# Editing a nanobody against Legionella pneumophila RimM

The target is the PRC barrel domain of ribosome maturation factor RimM from Legionella pneumophila.

Target sequence: PGEYYWYQLIGMSVINSKGDLFGKVVEIMPTGSNDVLVVEGEKRHLIPYLPGQFVINIDESQQVITVDWDMNF

Starting nanobody, numbered sequentially along the chain: QVQLQESGGGLVQPGGSLRLSCAASGSTYIGIAWGWYRQTPGNQRELVATITSGGITYYADSLKGRFTISRENAENTVYLQMNSLKPEDTAIYYCKYLYSSPSRPSGYYWGQGTQVTVSS

Modelled complex:
């Protein structure tokens, strides 16, 4: 639990704990230091893939990622 | 489409308690999060509490632990237990339901709202 290949993350829904829906992961973008989740919803969101920091939880059974991220960032 | 039905609102004296419920029906979409919001006339809806399908909860700081959000294990129903109610808690309370589908974009629905009135 907590270790995922990037292909497992594609298609998961992304929310934050405040009930904001970011959309679904469409791409993982490497940056040299960490990967970035590319999330498409009403707009595009770029969320650093840093489990324990910006990624709070990944629920594989429900296909949802919970992030600590501001919807308007 | 998903239909949300809030219930449990009403008139209550200060210091009293109410339990709101919100049931989702009409779709095979998978619920990924639920939220309760409230609104007074002339103001924006404000977040009260949320719970994710994984059990992660969030509460607005102003509630000071007086409200508890929960969900049934096997049901598409979430609850808001409201204790030590104050006149300033008077508002229309709305349920928000976040869902996912394997073949369609994720989305959300709002309920129609239930009135809570705290007055002597």
């Amino acid at each position: 639990p907590g270790e995922y290949y990037w292909y497992q993350l594609i298609g998961m829904s992304v929310i934050n704990s405040k009930g904001d829906l970011f959309g679904k992961v469409v791409e993982i973008m490497p940056t040299g230091s960490n990967d970035v989740l590319v999330v498409e919803g009403e707009k595009r969101h770029l969320i650093p893939y840093l489990p324990g920091q910006f990624v709070i939880n990944i629920d594989e059974s429900q296909q949802v990622i919970t992030v600590d991220w501001d919807m308007n960032f | 489409q998903v239909q949300l039905q809030e219930s449990g609102g009403g008139l209550v004296q200060p210091g009293g308690s109410l339990r709101l419920s919100c049931a989702a029906s009409g779709s095979t979409y998978i619920g990924i999060a639920w939220g309760w919001y409230r609104q007074t006339p002339g103001n924006q809806r404000e977040l009260v509490a949320t719970i994710t399908s994984g059990g992660i909860t969030y509460y607005a700081d102003s509630l000071k632990g007086r409200f508890t959000i929960s969900r049934e294990n096997a049901e598409n129903t979430v609850y808001l237990q409201m204790n030590s109610l104050k006149p300033e808690d008077t508002a229309i309370y709305y349920c928000k339901y976040l869902y996912s589908s394997p073949s369609r974009p994720s989305g959300y629905y709002w309920g129609q709202g239930t009135q809570v009135t705290v007055s002597s």

Every structure and binding outcome here comes from computation rather than experiment.

## Variant 1: T50H+P105G

The starting nanobody is the first baseline. Its Thr50, in CDR2, hydrogen-bonds to the backbone of target Ser17 and rests against target Lys18, while Pro105 in CDR3 grazes target Lys24.

Relative to the baseline, T50H+P105G greatly weakens the predicted association. No reliable pose emerges. Histidine may be too bulky for the threonine's place, or glycine may loosen the loop.

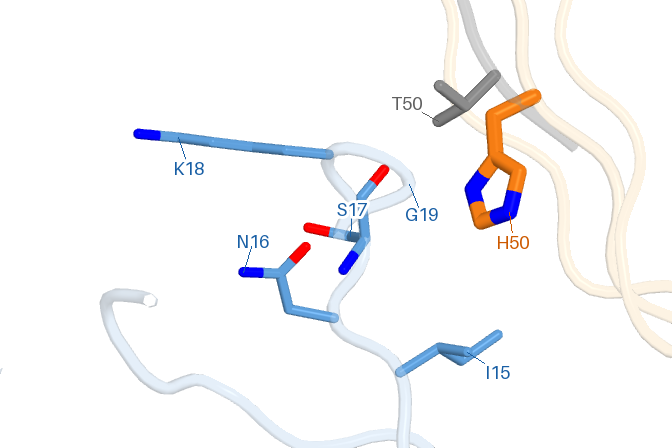
T50H beside target Ser17 and Lys18, with the old side chain gray, the new one orange and target residues blue. Here and below, any dashes link polar atoms that lie close in one sampled model; the text goes by what most predictions agree on, which may be fewer bonds.

## Variant 2: I30L+R104W

Ile30 in CDR1 only brushes target Gln62, and Arg104 in CDR3 hydrogen-bonds through its backbone to target Lys24.

With I30L+R104W, the binder is predicted to grip the target less well. Its placement is uncertain, so contacts cannot explain the loss, and neither edit is kept.

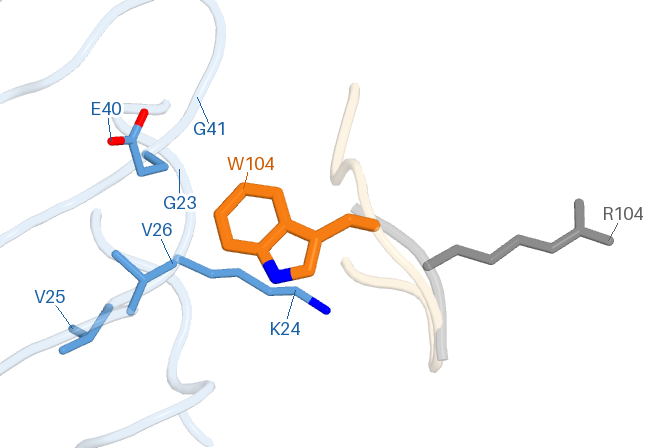
R104W near target Lys24, Val25, Val26 and Glu40.

## Variant 3: Y58L+Y108N

Tyr58 in CDR2 lies against target Ser17 and Lys18. Tyr108 in CDR3 lightly touches target Leu21 and Glu42.

In this variant, modelled recognition of the target is far poorer, with no dependable pose. Removing two aromatic rings may cost packing surface or loop support. The starting design remains the baseline.

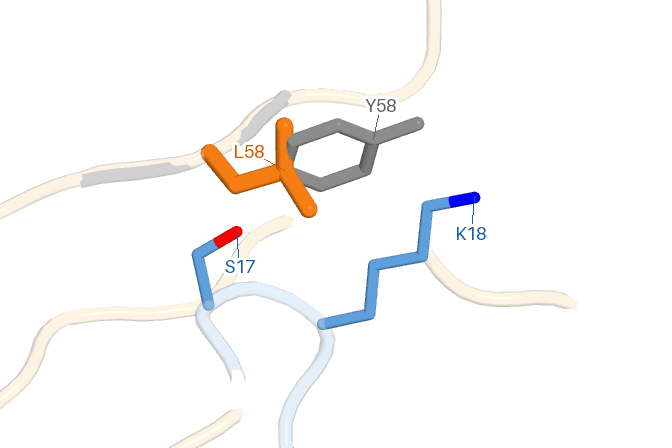
Y58L near target Ser17 and Lys18, with the variant laid onto the earlier design's pose.

## Variant 4: I30R+S53A

Binder Ile30 makes only glancing contact with target Gln62, and Ser53 in CDR2 skims target Asp59, Gln62 and Val64.

The predicted result of these edits is enhanced binding. Arg30 hydrogen-bonds to the backbone of target Gln62, and both new residues pack against that glutamine. Binder Ile56 loses its packing against target Thr66, as does binder Leu98 against target Gly19. Arginine's length and hydrogen-bond donors plausibly suit this loop, although alanine may contribute too. Both edits enter the baseline.

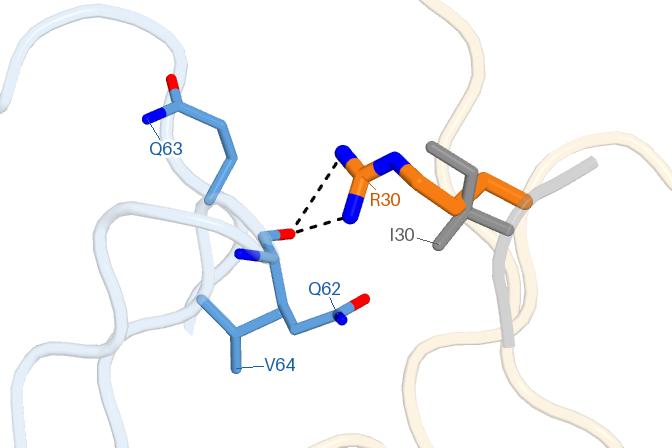
I30R beside target Gln62, Gln63 and Val64.

## Variant 5: I32L+S106P

Ile32 in CDR1 sits against target Val64. Ser106 in CDR3 hydrogen-bonds to target Ser13 and contacts target Leu21.

The predicted affinity of I32L+S106P trails that of the baseline, and the pose is unresolved. Proline removes a hydroxyl and constrains the backbone, while leucine branches differently from isoleucine; either could spoil the fit.

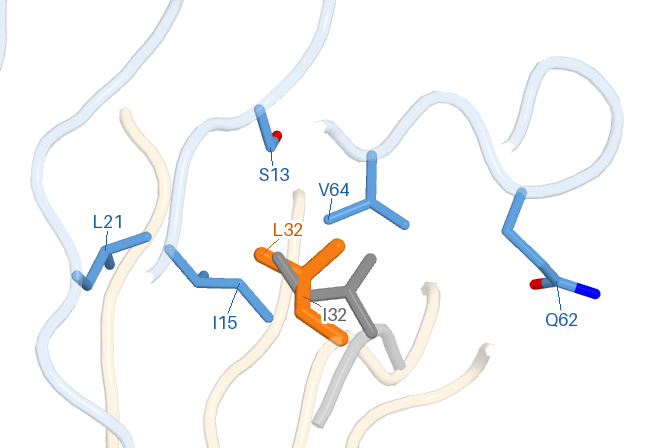
I32L among target Ser13, Ile15, Leu21 and Val64.

## Variant 6: Y58F+S101D

Binder Tyr58 leans on target Ser17 and Lys18, and the backbone of Ser101 in CDR3 hydrogen-bonds to target Lys24.

Compared with the baseline, Y58F+S101D weakens the computed association. Phe58 retains only the Ser17 contact. Asp101 keeps the backbone bond but forms no salt bridge with the lysine, so its charge may bring no return. The pair is dropped.

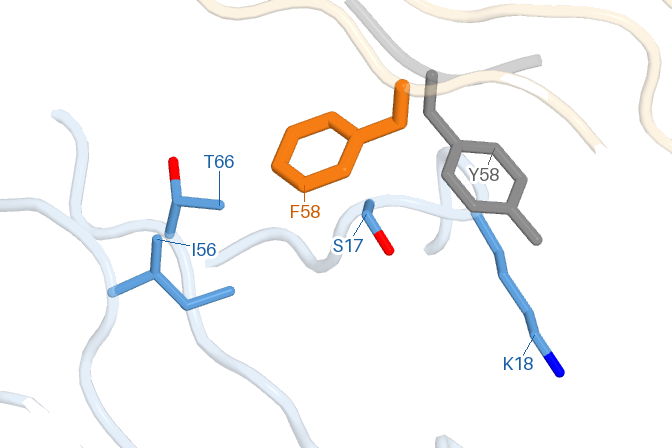
Y58F with target Ser17, Lys18, Ile56 and Thr66.

## Variant 7: Y58F+S100E

Binder Tyr58, against target Ser17 and Lys18, now changes alongside Ser100 in CDR3, which hydrogen-bonds to target Ser13.

With these edits, the binder is expected to grip far less well. No trustworthy pose is found. One possibility is that the long, charged glutamate fits poorly in the small serine's place.

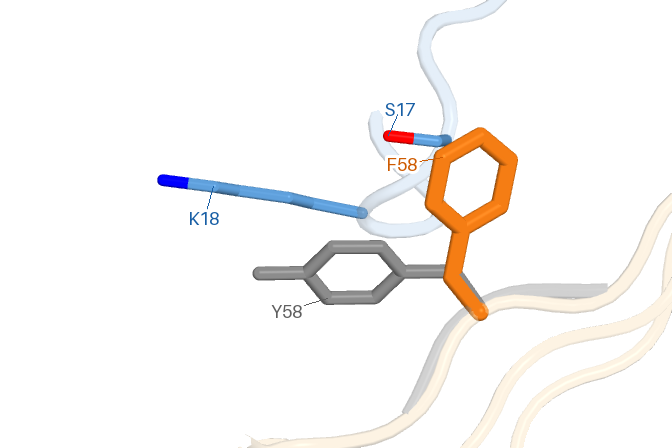
Y58F near target Ser17 and Lys18, with the variant superimposed on the earlier design's pose.

## Variant 8: Y58F+Y108Q

Binder Tyr58 again starts against target Ser17 and Lys18, while binder Tyr108 just reaches target Leu21 and Glu42.

In this variant, predicted recognition is better. Phe58 packs against target Ser17 and Thr66, and Gln108 grazes target Gly19 and Leu21. Losing the hydroxyl may let the ring settle toward the threonine. However, Y58F also appears in two weaker variants, so its partner edit matters and it cannot take the credit alone. Both edits are carried forward.

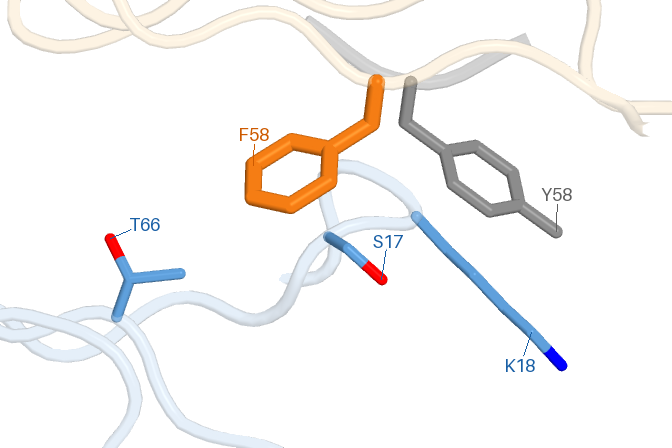
Y58F beside target Ser17, Lys18 and Thr66.

## Variant 9: I56L+R104G

Binder Ile56, in CDR2, rests on target Asn57. Binder Arg104 bonds to target Lys24 through its backbone.

What follows from I56L+R104G is a gain in predicted binding. Both contacts survive, binder Arg30 adds a hydrogen bond to target Gln62, and the backbone of binder Pro102 gains one to Lys24. Binder Ser106 gives up its bond to target Ser13 and its packing against target Leu21. Glycine may help the loop curl around the lysine while removing a nearby positive charge, though its effect is not isolated. This variant becomes the baseline.

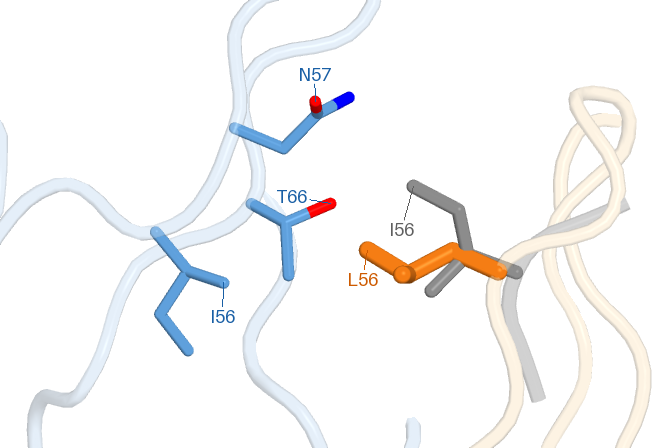
Binder edit I56L near target Ile56, Asn57 and Thr66.

## Variant 10: S100E+S101D

Binder Ser100 hydrogen-bonds to target Ser13, and the backbone of binder Ser101 to target Lys24.

The computed affinity of S100E+S101D falls below the baseline's. Glu100 forms a salt bridge with Lys24, but the Ser13 bond disappears, along with the backbone bonds from binder positions 101 and 102. An added charge pair apparently fails to repay those losses.

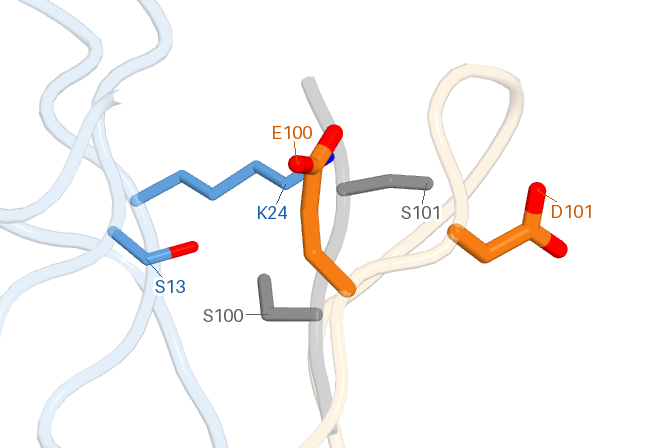
S100E+S101D with target Ser13 and Lys24.

## Variant 11: F58Y+S100N

In the current baseline, binder Phe58 packs against target Ser17, Ile56 and Thr66, while binder Ser100 bonds to target Ser13.

Modelled recognition is far poorer in this variant. Tyr58 keeps only the Ser17 contact, and Asn100 bonds to target Ser13 and Lys24. Binder Ser106 regains its earlier contacts, but binder Leu98 loses its packing against target Leu21, and binder Pro102 its bond to Lys24. The extra hydrogen bonds seem not to make up for the disturbed packing.

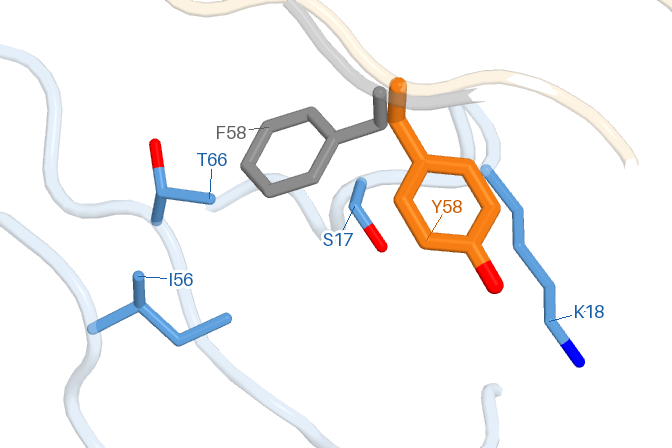
F58Y with target Ser17, Lys18, Ile56 and Thr66.

## Variant 12: A53F+S106L

Binder Ala53 sits against target Gln62, and binder Ser106 now only brushes target Leu21 and Lys24.

Relative to the baseline, A53F+S106L sharply weakens the predicted association. Phe53 scarcely meets Gln62 despite its size. Leu106 packs against target Leu21, Gly23 and Lys24, while binder Leu98 loses its hold on Leu21. The added bulk may displace useful contacts.

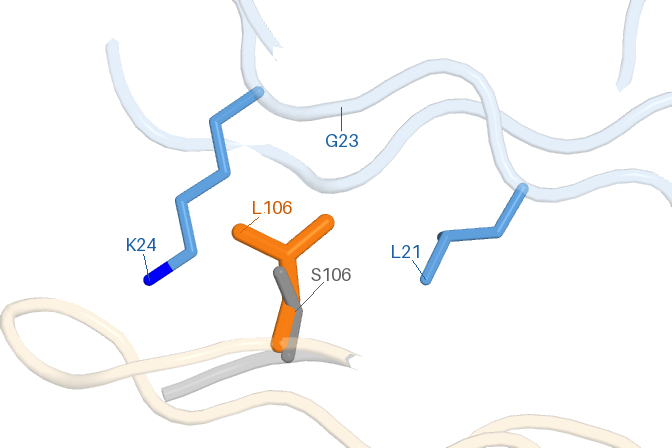
S106L beside target Leu21, Gly23 and Lys24.

## Variant 13: S100E+P102S

In CDR3, Ser100 bonds to target Ser13, and the Pro102 backbone to target Lys24.

With S100E+P102S, the binder's modelled grip is worse. Glu100 keeps the Ser13 bond, but Ser102 makes no stable contact, and binder Ser101 also loses its bond to Lys24. Proline's rigid ring may help orient this stretch of backbone toward the lysine.

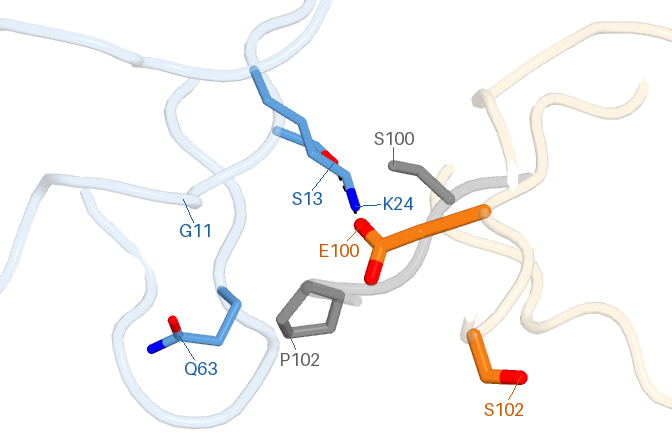
S100E+P102S near target Gly11, Ser13, Lys24 and Gln63.

## Variant 14: L56K+S101V

Binder Leu56 rests on target Asn57, and binder Ser101 offers its backbone to target Lys24.

The predicted consequence of these edits is impaired binding. Both contacts persist, and binder Ser100 and Ser106 gain hydrogen bonds. However, binder Phe58 loses its packing against target Ile56 and Thr66, and binder Pro102 its bond to Lys24. The cost seems to fall on the edited residues' neighbours.

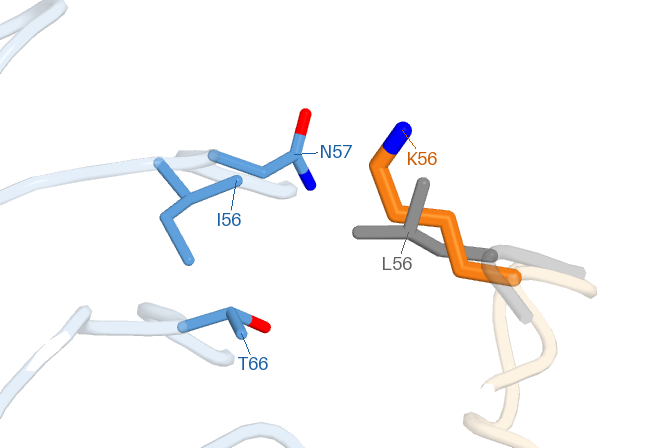
L56K near target Ile56, Asn57 and Thr66.

## Variant 15: I32L+S106T

Binder Ile32 packs against target Val64, while binder Ser106 skims target Leu21 and Lys24.

The expected affinity of I32L+S106T lags far behind the baseline's. Leu32 shifts to target Ser13, and Thr106 presses against Leu21 and Lys24. Binder Arg30 loses a bond to target Gln62, and binder Thr50 its packing against target Lys18. Both variants containing I32L fare worse, suggesting that isoleucine's shape suits the hydrophobic valine, but both also alter position 106.

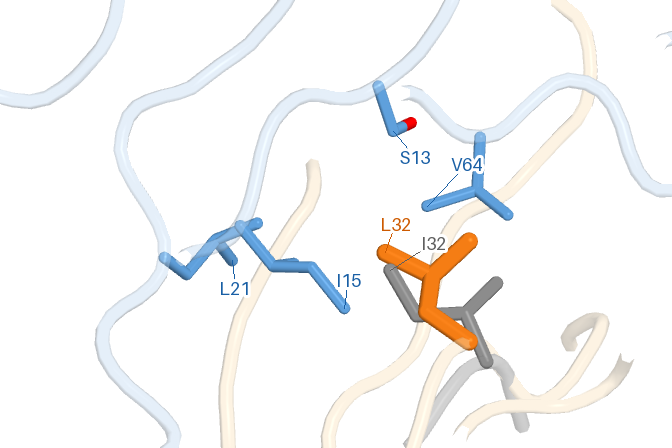
I32L with target Ser13, Ile15, Leu21 and Val64.

## Variant 16: T52L+S103R

Thr52 in CDR2 lightly touches target Ile15 and Thr66, and Ser103 in CDR3 grazes target Lys24.

Against the baseline, T52L+S103R weakens the modelled association. Leu52 packs against Ile15 and Thr66, but binder Phe58 slips off target Ile56. Arg103 still only grazes Lys24. Crowding within CDR2 or repulsion between the positive side chains could be responsible.

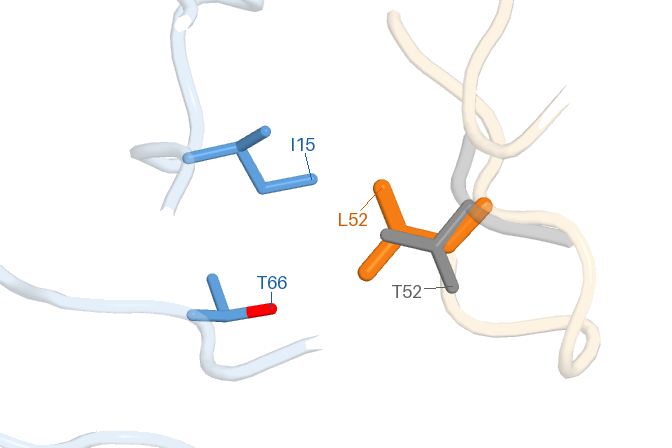
T52L beside target Ile15 and Thr66.

## Variant 17: R30L+T52N

Binder Arg30 hydrogen-bonds to both the backbone and side chain of target Gln62. Binder Thr52 just reaches target Ile15 and Thr66.

With R30L+T52N, the predicted grip is much worse, and the binder cannot be placed reliably. Leucine's side chain cannot make the arginine's hydrogen bonds, a plausible cause, though asparagine may also sit poorly beside the nonpolar Ile15.

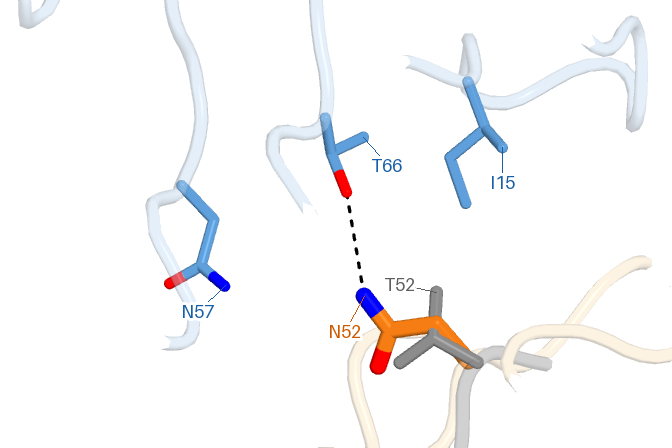
T52N near target Ile15, Asn57 and Thr66.

## Variant 18: L56I+S100E

Binder Leu56 contacts target Asn57, and binder Ser100 bonds to target Ser13.

In this variant, computed recognition is poorer. Binder Ile56 still meets Asn57. Glu100 trades the Ser13 bond for a salt bridge with target Lys24, while binder Pro102 and Gly104 lose their backbone bonds to that lysine. Here glutamate may compete with its own loop for the same partner.

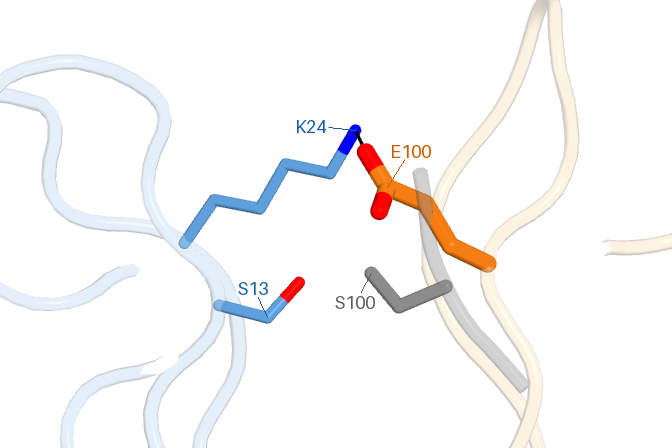
S100E with target Ser13 and Lys24.

## What this target wants from a binder

The best design is variant 9, which carries I30R+S53A+I56L+Y58F+R104G+Y108Q. Its predicted binding is far better than the starting nanobody's, and its interface is modelled with moderate confidence.

Final sequence: QVQLQESGGGLVQPGGSLRLSCAASGSTYRGIAWGWYRQTPGNQRELVATITAGGLTFYADSLKGRFTISRENAENTVYLQMNSLKPEDTAIYYCKYLYSSPSGPSGQYWGQGTQVTVSS

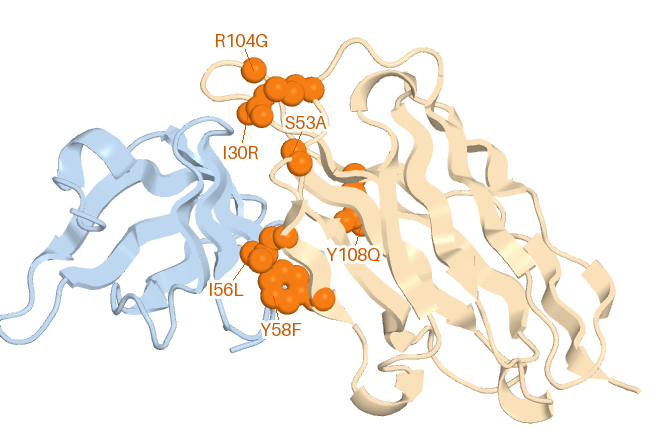
The whole final complex, with the target pale blue, the binder pale orange and side chains that differ from the start as orange spheres.

Because the edits come in pairs, preferences at single positions are inferences. The predictions favor a long hydrogen-bond donor, binder Arg30, and a small neighbour, Ala53, at target Gln62, with binder Ile32 against target Val64. In CDR2 they favor nonpolar Leu56 on target Asn57 and the plain aromatic ring of Phe58 across target Ser17, Ile56 and Thr66.

The target loop from Ser17 to Leu21 is held by residues retained from the start. Binder Tyr37, Thr50 and Lys96 hydrogen-bond to its backbone, while Leu47 and Leu98 supply packing.

In CDR3, the predictions favor compact, uncharged residues: Ser100 bonds to target Ser13, and Ser101, Pro102 and Gly104 present their backbone to target Lys24. They argue against acidic side chains at binder positions 100 and 101, added bulk at 50, 52 and 53, and replacing Ile32 or Ser106. A new salt bridge or hydrophobic contact is best judged by what it costs the rest of the interface.